# A minibinder against ClpS

The target is the ATP-dependent Clp protease adapter protein ClpS from Turicimonas muris.

Target sequence: MSCSQTGSSTRVKPKVKPYKRPNRWSVILHNDDVTTMEFVVMLLKEVFGKSTEDAMTIMLKVHEEGRGVAGIYSKDLAETKMMKSREMARAEGYPLKITIEENE

Starting binder: MRRGRFFRMFKRIRRVFRKFLRKYRKKSKKPLTRKELRQLLSEAEFYYRFLMQMAPNSNGGVSKKEVEELLEEIEEVIEEIEKMQ

Co-folded model of the target and the binder:
């Protein structure tokens, strides 16, 4: 009976580090052919607090890769930002798809 | 910008622009609608503005000549699209 538990069990890391809450949810913007690049840059700045430079970089990722991360937050905040972003997009008539996804 | 962030962004915008250019050349083999022309123009102008905003930070990894050449390519496409309108 060769059990590797002894070697592996000595590497048990503390599961909880009591320093801060991990942000575990990504808000994802998805590319489409209707929503303008300018709108997405504005959205990234106003809802997600990105600098102009970072917002433009993220927009290029969305356009090139089909999706991009707008920010990483707790679940509640990610949901709030997703809903706000969707509301703003629909108010302008854009079909922009925004989702959240757990990073773990 | 530190140690090659501009270099990576320059390569990314060049790659994105090259994909756009292939799409543009393919679409322009037949007449484009006014809506299509406005969309193509808007995209090309976005790449131009992005590169212009990033160019003052160009140091290390990307020569001034490379930046100017890409700007010229984008300008040429913008001018072509404008003539179709």
């Amino acid at each position: 009976m060769s059990c590797s538990q002894t070697g592996s069990s000595t590497r048990v890391k503390p599961k909880v580090k009591p320093y801060k809450r991990p942000n575990r949810w990504s808000v994802i913007l998805h590319n489409d052919d209707v929503t303008t690049m300018e709108f997405v840059v504005m959205l990234l700045k106003e809802v997600f607090g990105k600098s102009t430079e970072d917002a433009m970089t993220i927009m290029l990722k969305v356009h090139e890769e089909g999706r991009g991360v707008a920010g990483i937050y707790s679940k509640d905040l990610a949901e709030t930002k997703m809903m706000k972003s969707r509301e703003m997009a629909r108010a302008e008539g854009y079909p922009l798809k925004i989702t959240i996804e757990e990073n773990e | 910008m530190r140690r090659g962030r501009f270099f990576r962004m320059f390569k990314r915008i060049r790659r994105v622009f090259r994909k756009f250019l292939r799409k543009y050349r393919k679409k322009s083999k037949k007449p484009l609608t006014r809506k299509e022309l406005r969309q193509l123009l808007s995209e090309a102008e976005f790449y131009y503005r992005f590169l212009m905003q990033m160019a003052p930070n160009s140091n290390g990894g990307v020569s001034k000549k490379e930046v100017e050449e890409l700007l010229e390519e984008i300008e040429e496409v913008i001018e072509e699209i404008e003539k179709m309108q």

All structures here are computed, as is every judgment that a substitution strengthens, weakens or preserves binding; nothing is measured.

## The binder's two helices

The first variant changes the binder's Lys19 to Val, Glu43 to Tyr and Tyr47 to Gln, and scores far below the starting design, our baseline. Originally, Glu43 and Tyr47 in helix 2 both hydrogen-bond to target His63 and pack on target Met37 and Leu60, respectively. The variant has no reliable pose, so the cause stays open.

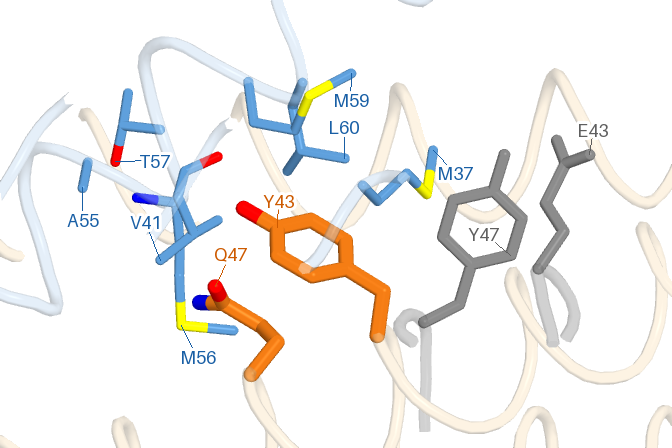
Glu43 to Tyr and Tyr47 to Gln, laid onto the earlier pose near target Met37, Met56 and Leu60, with old side chains gray, new ones orange and target residues blue. Only one of the repeated predictions is pictured each time, with dashes for its possible hydrogen bonds; a bond that most other predictions lack is treated as absent in the text.

With Arg12 to Gln, in helix 1, predicted affinity is about unchanged. Salt bridges to target Glu64 and Glu65 give way to packing on target Leu60, which binder Ile13 now also touches. The new packing may offset the lost charge pairs. The baseline keeps Arg12.

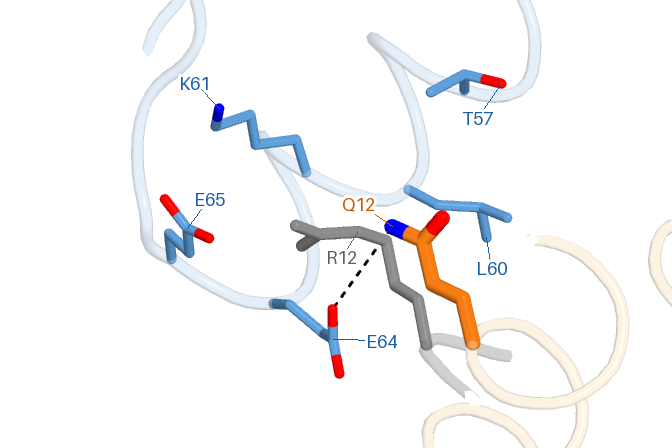
Arg12 to Gln, with target Leu60, Glu64 and Glu65.

Combining Met9 to Thr, Val16 to Tyr and Glu43 to Phe ranks far lower. In the baseline these residues lie against target Thr57, Glu64 and Met37, respectively. Two new rings could crowd the interface, but the model cannot place this variant with confidence.

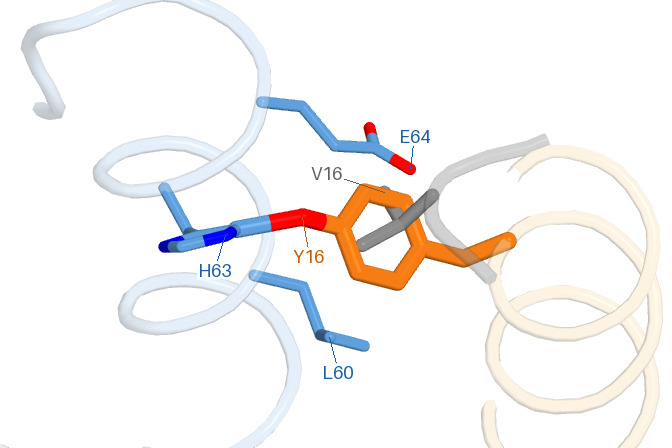
Val16 to Tyr, with target Leu60, His63 and Glu64.

Met54 to Val scores level with the baseline and is not adopted. Either side chain rests on target Glu53, suggesting that this contact does not need methionine's length.

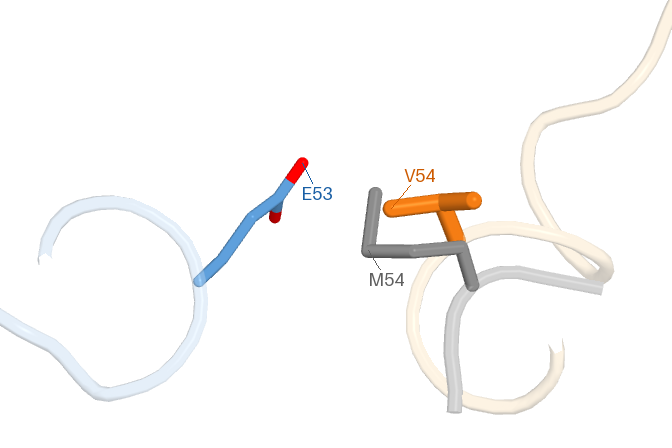
Met54 to Val, with target Glu53.

## Around target Met37 and Met56

Glu43 to Asn brings a large increase in predicted affinity and becomes the baseline. The side chain still packs on target Met37, but now hydrogen-bonds to that residue's backbone instead of target His63. A short, neutral amide plausibly suits this site, and it removes a negative charge facing an acidic target. Elsewhere, binder Met9 gains target Glu53 and Met56, Arg12 bonds to the backbone of target Thr57, and Tyr47 loses its bond to target His63.

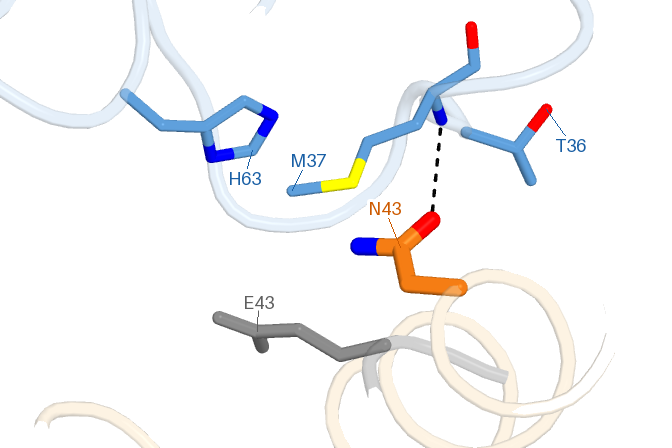
Glu43 to Asn, with target Thr36, Met37 and His63.

A variant carrying Ile13 to Thr, Lys23 to His and Ser42 to Ala falls far below this baseline. Binder Ile13 packs on target Met56 and Leu60, whereas the smaller, polar threonine only grazes Leu60. Contacts at the other two positions hardly change, making lost hydrophobic packing a likely, though unisolated, cause.

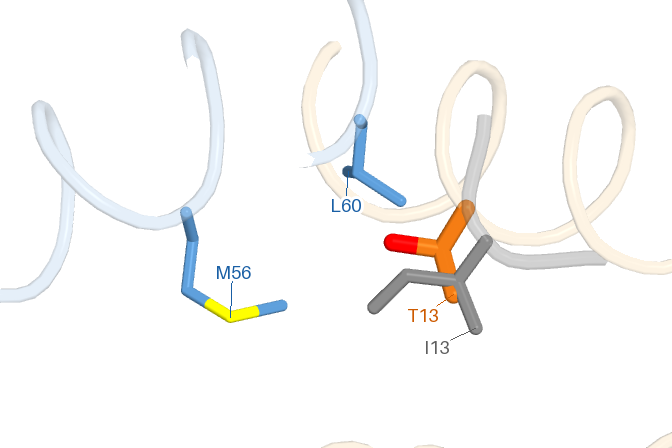
Ile13 to Thr, with target Met56 and Leu60.

Predicted affinity decreases with Met9 to Tyr. Methionine lies across target Glu53, Met56 and Thr57. Tyrosine adds hydrogen bonds to target Thr57 and the Glu53 backbone and reaches Leu60, but gives up Met56. Binder Ile13 and Tyr47 also lose packing, so the new bonds apparently do not repay the disturbance.

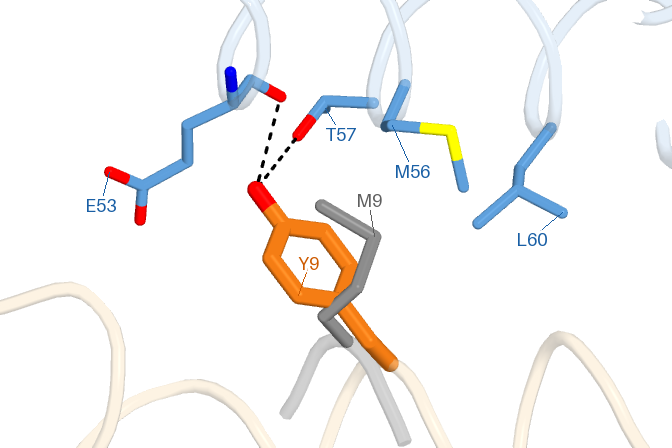
Met9 to Tyr, with target Glu53, Met56, Thr57 and Leu60.

Together, Met1 to Phe, Ile13 to Leu and Glu36 to Ala rank lower. Alanine removes a like-charge pairing with target Asp33, which should help. However, binder position 1 loses target Glu53, and Leu13 only brushes target Met56 and Leu60. Either loss could contribute.

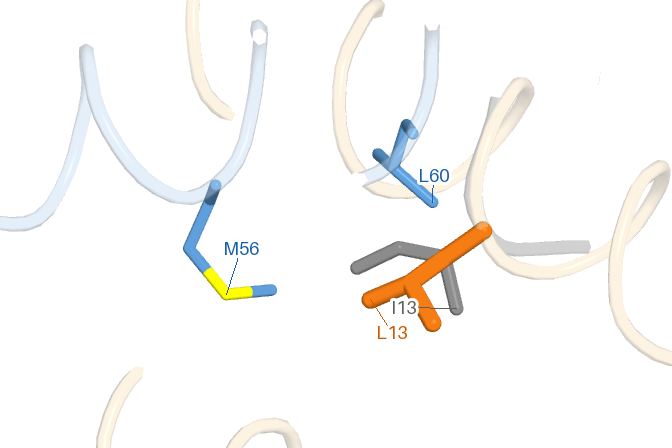
Ile13 to Leu, with target Met56 and Leu60.

## Helix 2 and the hydrophobic patch

The variant with Arg5 to Asn, Glu36 to Arg and Asn43 to Met scores far below the baseline. No dependable pose emerges. It removes the side chains that form a salt bridge to target Glu53 and a hydrogen bond to the target Met37 backbone, but their effects cannot be separated from that of the charge reversal at binder position 36.

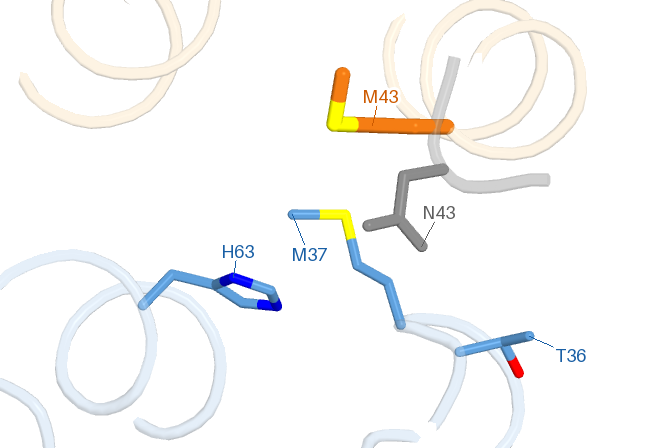
Asn43 to Met, with target Thr36, Met37 and His63.

Phe50 to Leu causes a large decrease in predicted affinity. Both residues pack on target Met56, yet binder Met9, Arg12 and Ile13 each lose a contact. Perhaps the short, branched leucine fills this space poorly and changes how helix 1 sits.

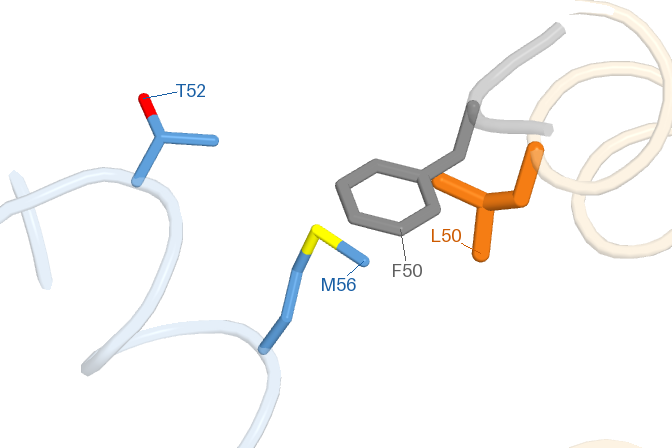
Phe50 to Leu, with target Thr52 and Met56.

Tyr47 to Phe scores above the baseline and replaces it. The ring packs on target Met37 and Leu60 both before and after, so the contacts alone do not explain the gain. The hydroxyl had already lost its partner, target His63, and removing an unpaired polar group may lower the cost of burying the ring.

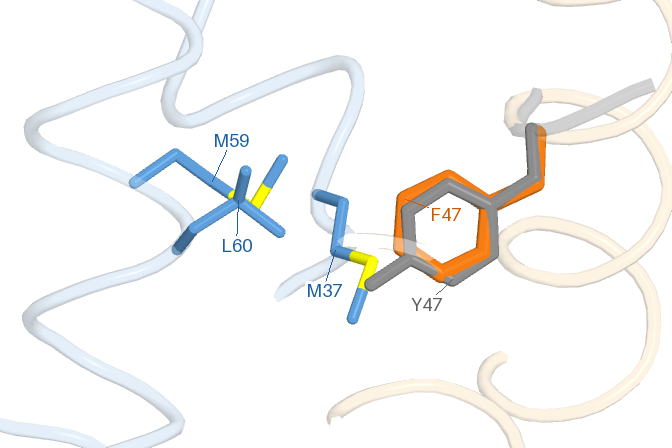
Tyr47 to Phe, with target Met37, Met59 and Leu60.

Arg5 to Lys, Phe50 to Met and Gln53 to His together rank higher, and all three are carried forward. Binder Lys5 gives up the salt bridge to target Glu53. Binder Met50 reaches target Met56, Met59 and Leu60, where phenylalanine touched only Met56. Binder His53 packs on target Thr52 and Met56, where glutamine had no stable contact. Broader coverage of this patch is a plausible explanation, although no single substitution can be credited.

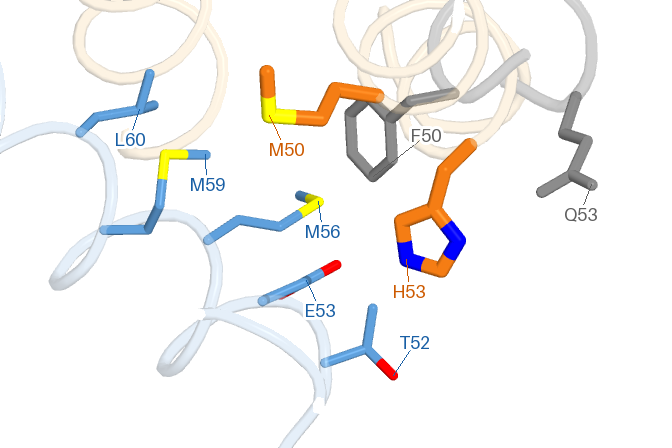
Phe50 to Met and Gln53 to His, with target Thr52, Met56, Met59 and Leu60.

## Along the target helix from Glu53 to Glu64

Predicted affinity holds roughly steady with Met9 to Leu, Arg49 to Ala and Asn57 to Gln, and the baseline stays. Binder Leu9 keeps target Met56 but loses Thr57, and Ala49 cannot form the salt bridge to target Glu38. Binder Gln57, in a loop, adds a hydrogen bond to target Glu53.

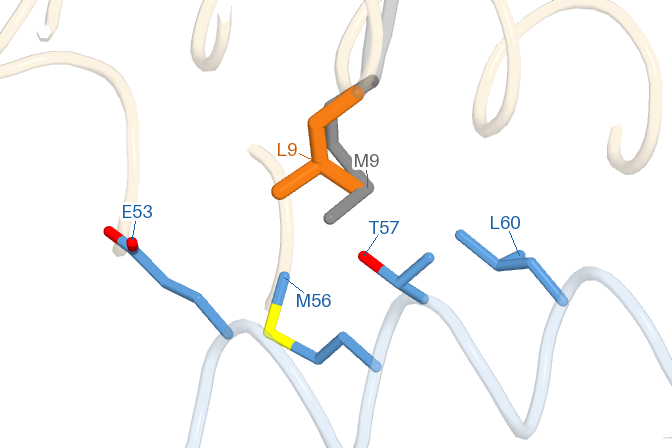
Met9 to Leu, with target Glu53, Met56, Thr57 and Leu60.

On its own, Met9 to Leu ranks lower. It again loses target Thr57, and binder His53 comes away from target Met56. Methionine's reach seems useful here. The other two substitutions in the previous variant evidently compensated, possibly through the bond from binder Gln57.

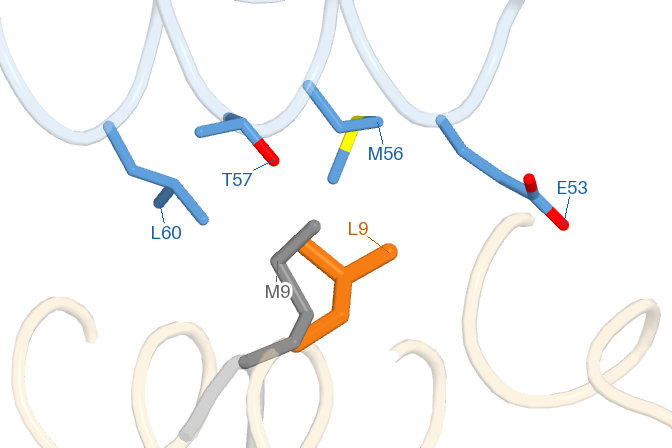
Met9 to Leu alone, with target Met56 and Thr57.

With Lys5 to Met, Val16 to Thr and Phe46 to Asn, the design scores far below the baseline. Binder Val16 normally packs on target Leu60, His63 and Glu64, and binder Phe46 on target Met37, Glu38, Val41 and Met59. Making both polar probably weakens the hydrophobic core, but the pose is too uncertain to show this.

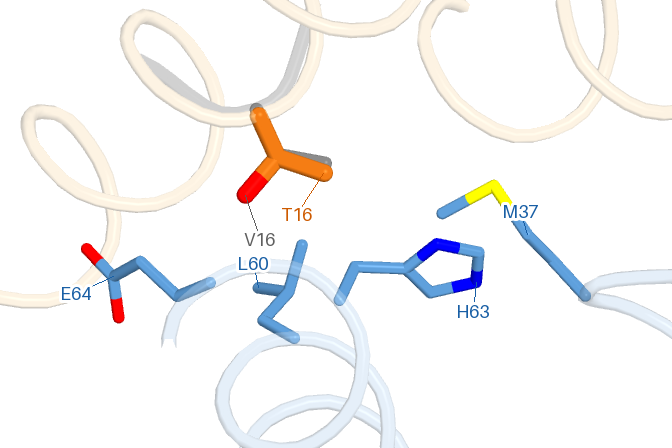
Val16 to Thr, with target Leu60, His63 and Glu64.

Predicted affinity decreases sharply for Arg12 to Asn, Val16 to Trp and Met54 to Phe. Binder Asn12 loses the salt bridge to target Glu64, Trp16 reaches target Met37 but leaves His63, and Phe54 moves from target Met56 to Thr52. The whole binder shifts, perhaps to accommodate the rings, and its Lys19 and Lys23 lose their links to target His63 and Asp33.

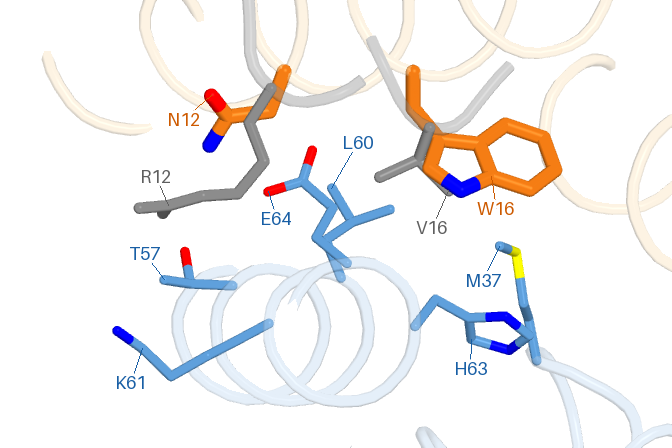
Val16 to Trp and Arg12 to Asn, with target Met37, Leu60, His63 and Glu64.

Ile13 to Leu, now alone, ranks far lower. Both isomers touch target Leu60, but with leucine, binder Met50 loses that residue and binder His53 loses target Met56. Since size and hydrophobicity are nearly identical, the branching pattern probably matters for how neighbouring side chains fit.

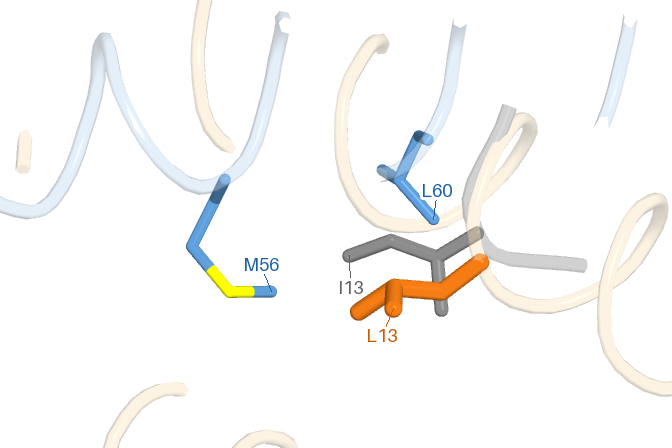
Ile13 to Leu alone, with target Met56 and Leu60.

## The whole interface

The best design carries Arg5 to Lys, Glu43 to Asn, Tyr47 to Phe, Phe50 to Met and Gln53 to His. It scores far above the start, with a confidently predicted interface.

Final binder: MRRGKFFRMFKRIRRVFRKFLRKYRKKSKKPLTRKELRQLLSNAEFFYRMLMHMAPNSNGGVSKKEVEELLEEIEEVIEEIEKMQ

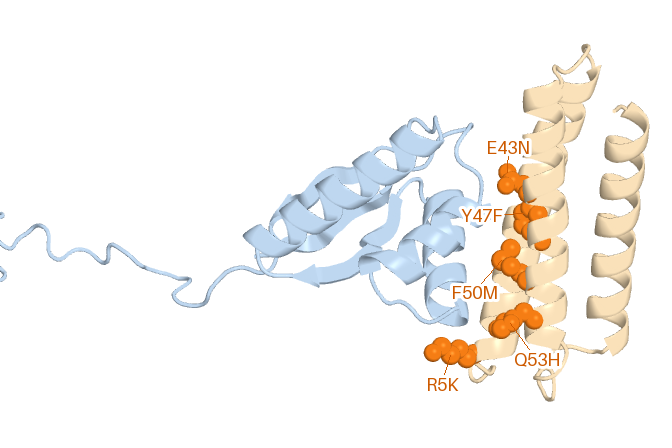
The final complex, with the target pale blue, the binder pale orange and side chains that differ from the start as orange spheres.

The predictions favor close-fitting hydrophobic coverage of target Met37, Val41, Met56, Met59 and Leu60. Binder helix 2 supplies Phe46, Phe47 and Met50, the last adopted together with His53. Helix 1 supplies a long, flexible Met9 and the β-branched Ile13 and Val16. At binder position 43, the favored residue is a small, neutral asparagine that bonds to the target Met37 backbone.

Around this core, binder Arg12 and Arg15 pair with target Glu64, Lys23 with target Asp33, and Arg49 with target Glu38. Some of these charges appear negotiable, since variants lacking Arg12 or Arg49 can score level with their baselines.

The predictions argue against leucine at binder positions 13 and 50, and against tyrosine or an uncompensated leucine at 9. Bulky residues at 16 or 43 and polar ones at 13, 16 or 46 also look unfavorable, though that evidence comes only from combined substitutions.